Antibody mutations against a dynein light chain

An arginine projects from a helix of the target, dynein light chain roadblock from Diacronema lutheri, beside a patch of hydrophobic side chains. The binder is an antibody Fv. All structures here, and all verdicts on binding, come from computation rather than measurement.

Target: MSTEIEETVKRLTSFKGVKGLFVINQDGIPIRYTFEPELVTHYAALVHQLVNQTRAIVRELDSTDDLVTLRVRSKNHELIIAPEKEYCMCVVHIPDVTHD

Starting design: VH: EVQLVQSGAEVKKPGESLKISCKGSGYTSTNYFIGWVRQMPGKGLEWMGFIYLKIGLTNYAPSFQGQVTISADKSISTAYLQWSSLKASDTAMYYCARHDFSDENSPMDSWGQGTLVTVSS VL: DIQMTQSPSSLSASVGDRVTITCRASQSISSWLAWYQQKPGKAPKLLIYAASKLQSGVPSRFSGSGSGTDFTLTISSLQPEDFATYYCQQSDALPFTFGQGTKVEIK

Folding the sequences together gives this model.
């Protein structure tokens, strides 16, 4: 079980453009991460709130629906958020859309 | 009981576009990687890259970077391999396979039946 | 990229023979090595993973050994259904890479 998550984390962190990632539990507590503890705690709290609010919006619009993936593209990077039943994975990614 | 079913054989001309599919069944999670493997006629296996279905991120082998696009539709457990402009040298069998991240390895433990792509001038 | 070199590229053998195929990595891959069997017109089939672990449903005459850079697939007593091409693949570092293949033919 934890080995599958560990291997997934290993492979994703070797992808080009992936700055880091973290996994939070149902309470928003980081249980696996590649960032410094202080930084990941800040990310986790914000992502947990965002996911809860976004899930509520999706269900308000259609009560039979559920949030599958949330992508937040900002000027400098992208947060790719994949909520699951018991945990949520967030990848911090710099898209290779442009250079040069 | 995991099954990967690929789209049917294709006959194309150089310059045409193509998108082939790999649909998974027998599991309900998107928490796995789908890889693509090329086998040119009479040749060995070449790993092209893979995609993590849950989040849609890809990694390509260097020789295939920029040559193909790997994508997915996670809502239907399907991965795709796509060419914007086919060449005769793209003639090959293309397999998809699941990378199983067990305790100790990432073996390709479930394979699709293959999609033969023929590009003739 | 990690190069995987198989030897021999082909071999002929009789039913009942002990067959040994080797695979060499250009750098240490620990034990992150898998072996596949492919018959003509068919998709590859996983035989061995983690260098030495037998995949479910694969006959016990198949075995794998090695770590680091040198790996071996052994078929203890070749059967008629074992005439196929065998590939090794490393999964230690991206891009994952296959060996060139070893064709096992009936003598």
């Amino acid at each position: 079980m934890s080995t599958e998550i560990e291997e997934t984390v290993k492979r994703l962190t070797s992808f080009k453009g992936v700055k880091g990632l973290f996994v939070i539990n149902q309470d928003g507590i980081p249980i696996r991460y590649t960032f410094e503890p202080e930084l990941v705690t800040h990310y986790a709290a914000l992502v947990h709130q965002l996911v809860n609010q976004t899930r509520a919006i999706v269900r308000e619009l259609d009560s039979t629906d559920d949030l599958v993936t949330l992508r937040v593209r900002s000027k400098n990077h992208e947060l790719i958020i994949a909520p699951e039943k018991e945990y949520c994975m967030c990848v911090v990614h710099i898209p290779d859309v442009t250079h040069d | 009981e995991v099954q990967l079913v690929q789209s049917g054989a294709e006959v194309k001309k150089p310059g045409e576009s193509l998108k082939i599919s790999c649909k998974g069944s027998g599991y309900t999670s998107t928490n796995y990687f789908i890889g693509w493997v090329r086998q040119m006629p009479g040749k060995g296996l070449e790993w092209m890259g893979f995609i993590y279905l849950k989040i849609g991120l890809t990694n390509y082998a260097p020789s295939f970077q920029g040559q193909v696009t790997i994508s997915a539709d996670k809502s239907i457990s399907t991965a795709y391999l796509q060419w914007s402009s086919l060449k005769a040298s793209d003639t090959a069998m293309y397999y998809c396979a699941r990378h199983d991240f067990s305790d100790e390895n990432s073996p390709m433990d479930s394979w699709g039946q293959g999609t033969l792509v023929t590009v003739s001038s | 990229d990690i190069q995987m070199t198989q030897s021999p590229s082909s071999l002929s053998a009789s039913v009942g023979d002990r067959v040994t195929i080797t695979c060499r990595a250009s750098q240490s891959i620990s034990s992150w090595l898998a072996w596949y069997q492919q018959k003509p017109g068919k998709a590859p089939k996983l035989l061995i993973y983690a260098a030495s672990k037998l995949q479910s449903g694969v006959p016990s005459r198949f075995s794998g050994s090695g770590s680091g850079t040198d790996f071996t697939l052994t078929i203890s007593s070749l059967q008629p259904e074992d005439f196929a091409t065998y590939y090794c693949q490393q999964s230690d570092a991206l891009p994952f890479t296959f060996g060139q293949g070893t064709k096992v033919e009936i003598k």

Binder residues are marked HC (heavy chain) or LC (light chain); unmarked residues are the target's. Numbering runs sequentially along each chain. Each variant is built on the running best, initially the starting design.

1. Problem: Does HC K54H/T58Y compromise predicted binding relative to the running best? Solution: Yes, it does. HC Lys54, in CDR-H2, lies against Ala82, forms a salt bridge with Glu84 and hydrogen-bonds to Tyr87; HC Thr58 grazes Phe15. With two rings in their place the variant has no reliable pose, so the cause is unclear.

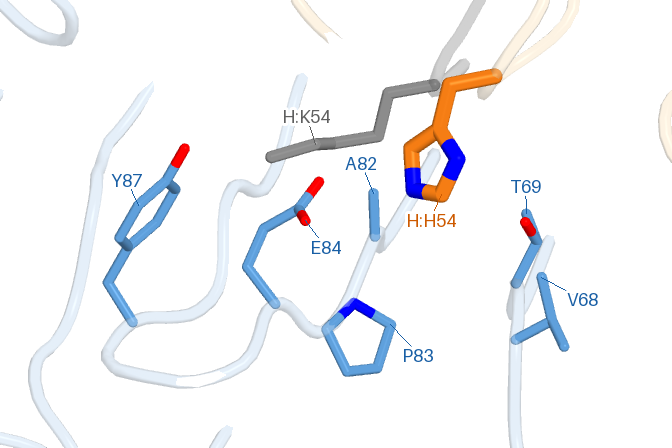
HC K54H near Ala82, Glu84 and Tyr87, with the old side chain gray, the new one orange and target residues blue. These views use one predicted model apiece and draw its polar contacts as dashes; the text goes by what most predictions agree on, which may be fewer bonds.

2. Problem: HC F33H/F101L: good idea or bad idea for binding? Solution: Bad idea; predicted binding drops. HC Phe33 (CDR-H1) covers Thr8, Leu12 and Phe15, and HC Phe101 (CDR-H3) leans on Arg11. The variant's placement is uncertain. Polar histidine may suit the greasy patch poorly, and leucine offers the arginine no aromatic face.

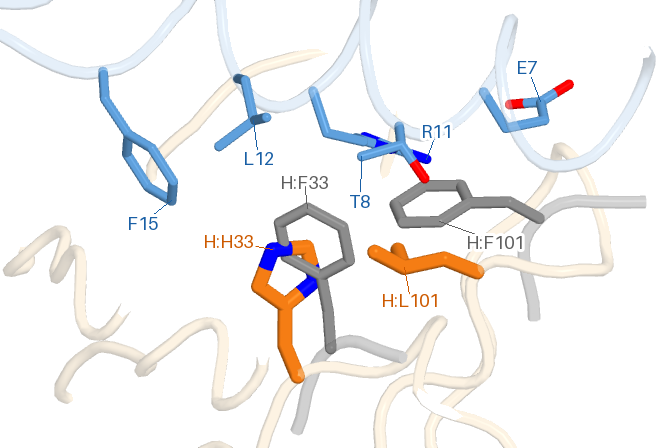
HC F33H/F101L with Thr8, Arg11, Leu12 and Phe15.

3. Problem: True or false: HC Y52N/I55K with LC S91R strengthens predicted binding. Solution: False; it weakens. HC Tyr52 rests on Thr8 and Leu12, HC Ile55 nestles among Leu12, Ile80 and Val91, and LC Ser91 makes a backbone hydrogen bond to Arg11. No dependable complex emerges. Polar groups on hydrophobic surface, or a positive charge near Arg11, could be responsible.

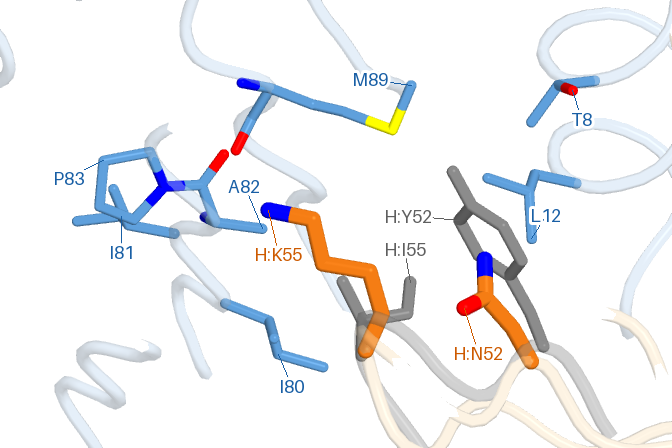
HC I55K/Y52N laid onto the earlier design's pose, near Thr8, Leu12 and Ile80.

4. Problem: What is the binding consequence of HC N31H/F33L? Solution: Reduced binding is predicted. HC Asn31 has no steady contact to lose, whereas leucine removes the ring of HC Phe33 from the helix. That makes F33L the likelier culprit, though the pose is too uncertain to confirm it.

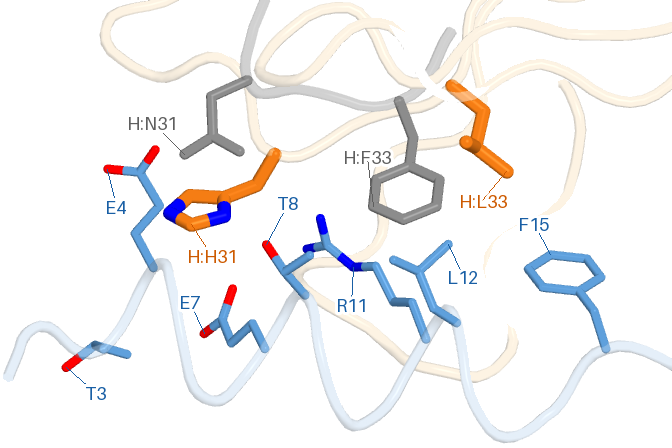
HC F33L/N31H with Glu4, Thr8, Leu12 and Phe15.

5. Problem: Does HC K54E/N59H leave the target bound more firmly? Solution: No, less firmly in the model. Glutamate replaces the lysine paired with Glu84, while histidine replaces HC Asn59 against Phe15. Repulsion between the two acids is plausible, but there is no trustworthy pose to inspect.

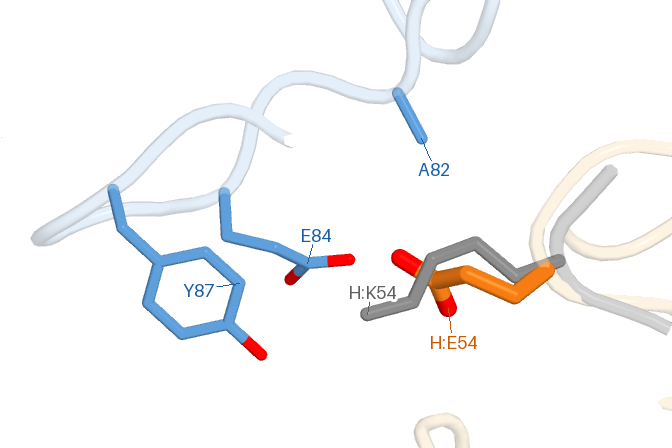
HC K54E with Ala82, Glu84 and Tyr87.

6. Problem: True or false: HC Y52L/F101K would cost the binder some predicted binding. Solution: True, binding is lost. The rings covering Thr8, Leu12 and Arg11 go, and the docking becomes unclear. Leucine may cover too little, and lysine may repel Arg11.

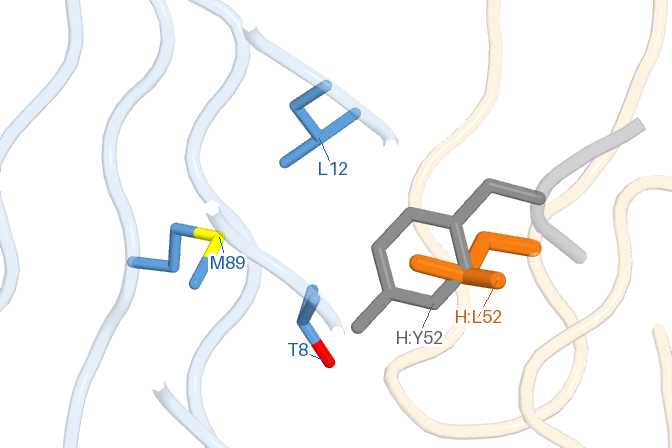
HC Y52L with Thr8, Leu12 and Met89.

7. Problem: Does HC F33W/Y52E compromise predicted binding? Solution: Yes, and the variant cannot be placed with confidence. Both original rings touch Thr8 and Leu12. Tryptophan may be too bulky there, and glutamate would bring a charge to nonpolar surface.

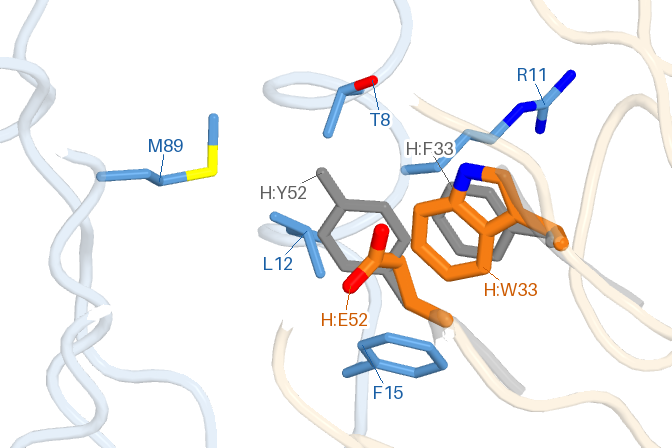
HC F33W/Y52E with Thr8, Leu12 and Phe15.

8. Problem: HC G56E: good idea or bad idea? Solution: Good idea; predicted affinity rises, and this becomes the running best. HC Gly56 has no steady contact, while the glutamate just reaches Arg71 on a target strand. Charge attraction may explain the gain, although the contact is slight. Meanwhile HC Leu57 leaves Ile80, and framework HC Lys74 leaves Val68.

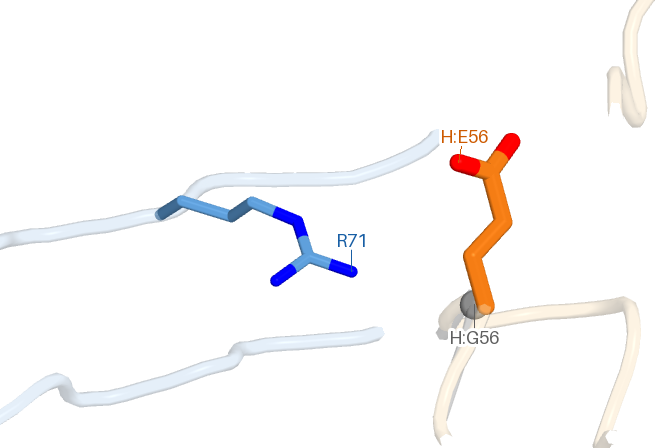
HC G56E beside Arg71.

9. Problem: True or false: HC N31I/I55V strengthens predicted binding. Solution: False; it becomes far weaker, with no credible pose. HC Asn31 now touches Glu4, and HC Ile55 fills the space by Leu12, Ile80 and Val91. Valine, one carbon shorter, may underfill it, but N31I could share the blame.

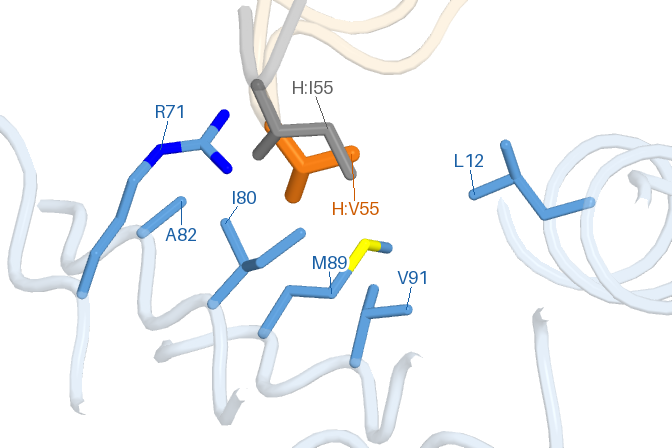
HC I55V with Leu12, Ile80 and Val91.

10. Problem: What is the binding consequence of HC N31F/Y52F/T58A? Solution: Enhanced binding is predicted, and all three are carried forward. HC Phe31 extends the asparagine's contact with Glu4 to Ile5, Thr8, Tyr87 and Met89. HC Phe52 keeps Thr8 and Leu12 without a hydroxyl, and HC Ala58 still only brushes Phe15. The wider hydrophobic coverage probably helps, though no mutation is isolated.

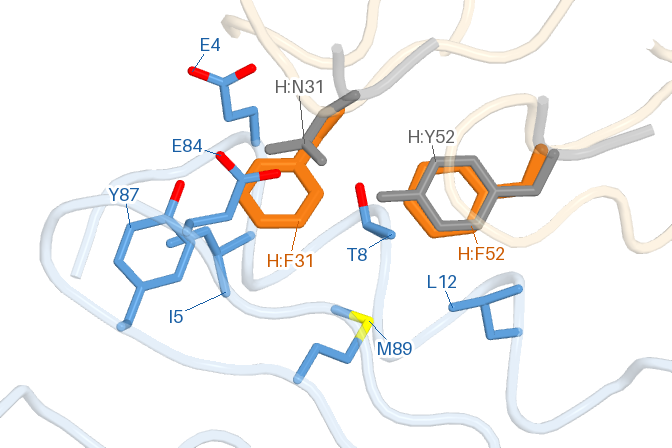
HC N31F/Y52F with Glu4, Ile5, Thr8, Leu12, Tyr87 and Met89.

11. Problem: Does HC E56I/N59Y with LC D92E leave the target bound more firmly? Solution: No, about as firmly in the model, so the running best stays. HC Ile56 makes a backbone hydrogen bond with Arg71, HC Tyr59 keeps the Phe15 contact, and LC Glu92 keeps its backbone bond to Arg11. HC Ser106 loses its bond to Arg11. These positions seem tolerant, unless gains and losses cancel.

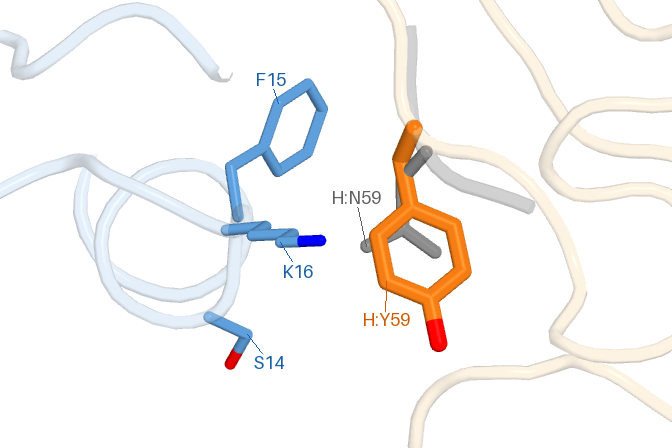
HC N59Y with Ser14, Phe15 and Lys16.

12. Problem: True or false: HC S29N/F50H would cost some predicted binding. Solution: True. HC Asn29 still hydrogen-bonds to Glu4 and HC His50 still meets Phe15. HC Phe33 gains contact with Arg11, but LC Asp92 loses its backbone bond there. That loss, or a more polar ring against Phe15, may account for the decline.

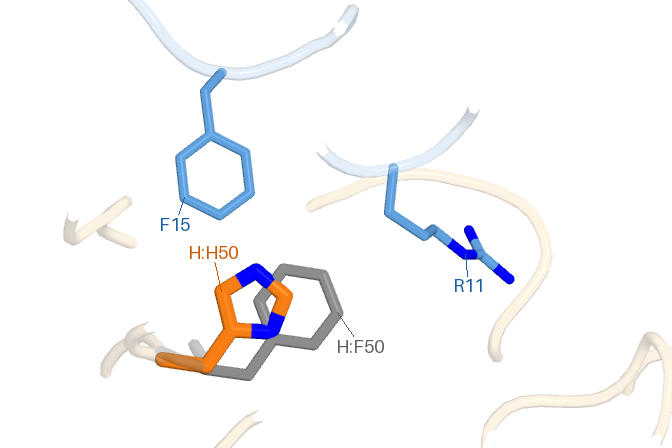
HC F50H with Arg11 and Phe15.

13. Problem: Does HC S106N with LC A93P compromise predicted binding? Solution: No, it improves it, giving a new running best. In CDR-H3, HC Ser106 bonds to Arg11, whereas the longer amide of HC Asn106 bonds to both Glu7 and Arg11. LC Pro93 gives up alanine's faint touch on Arg11, yet neighbouring LC Asp92 gains a salt bridge with Lys10. Either mutation could contribute.

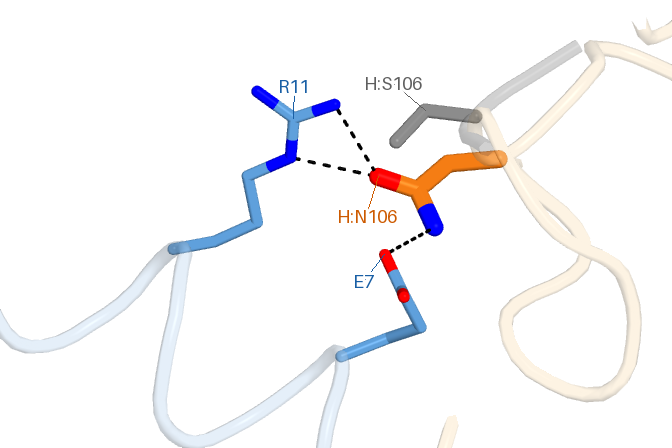
HC S106N with Glu7 and Arg11.

14. Problem: HC F31N/N106T: good idea or bad idea? Solution: Bad idea; modelled binding falls. HC Asn31 hydrogen-bonds to Glu4 but abandons the ring's packing on Ile5, Thr8 and Met89. HC Thr106 holds Arg11 and lets go of Glu7. Both shrink the interface, which probably explains the drop.

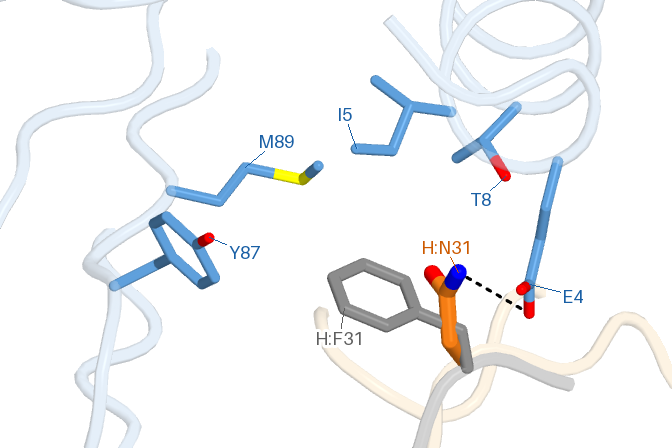
HC F31N with Glu4, Ile5, Thr8 and Met89.

15. Problem: True or false: HC K54A with LC P93A strengthens predicted binding. Solution: True, and both are kept. HC Ala54 surrenders the Glu84 salt bridge and only skims Thr69, Ala82 and Glu84; LC Ala93 again grazes Arg11. HC Thr30 gains a backbone bond with Glu84 and HC Glu56 a salt bridge with Arg71, while HC Phe31 leaves Glu4 and Ile5. The lysine's bridge appears dispensable, and a small residue may let the loops settle closer.

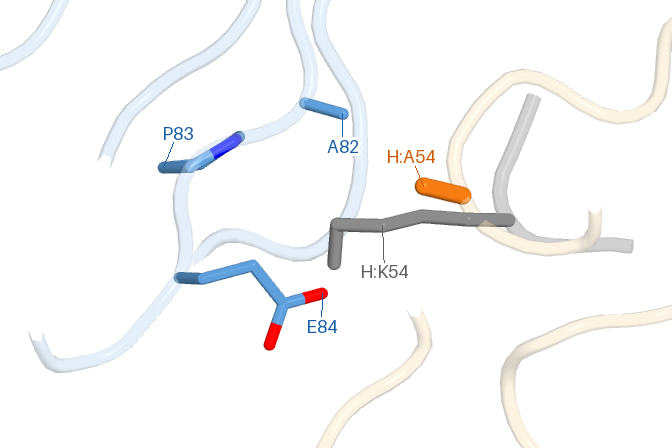
HC K54A with Ala82, Pro83 and Glu84.

The best design overall carries HC N31F/Y52F/K54A/G56E/T58A/S106N and the original light chain. It is predicted to bind far better than the start, with a confidently modelled interface.

Final design: VH: EVQLVQSGAEVKKPGESLKISCKGSGYTSTFYFIGWVRQMPGKGLEWMGFIFLAIELANYAPSFQGQVTISADKSISTAYLQWSSLKASDTAMYYCARHDFSDENNPMDSWGQGTLVTVSS VL: DIQMTQSPSSLSASVGDRVTITCRASQSISSWLAWYQQKPGKAPKLLIYAASKLQSGVPSRFSGSGSGTDFTLTISSLQPEDFATYYCQQSDALPFTFGQGTKVEIK

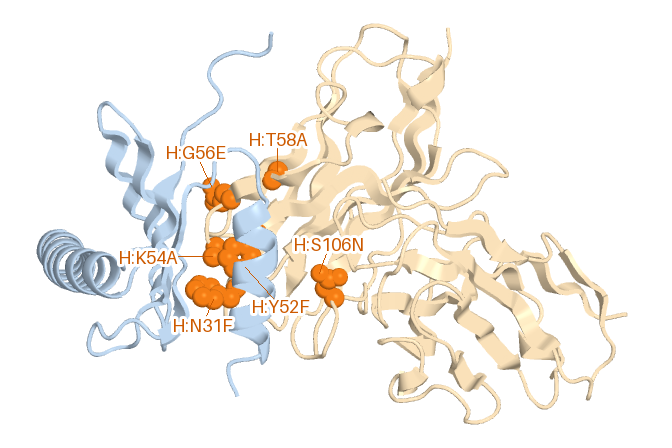
The final complex, with the target pale blue, the binder pale orange and side chains that differ from the start as orange spheres.

The predictions favor a hydrophobic centre: phenylalanines at HC 33, 50 and 52 over Thr8, Leu12 and Phe15, another at HC 31 against Tyr87 and Met89, and HC Ile55 on Ile80 and Val91. Arg11 is held by HC Phe101, LC Phe96 and the backbone of LC 91 and 92. At the rim they favor glutamate at HC 56 facing Arg71, alanine at HC 54, and asparagine at HC 106, although its hydrogen bonds do not persist in the final model. They disfavor shrinking the central side chains or making them polar, and placing like charges beside Arg11 or Glu84. Most of these preferences are inferred from combined mutations.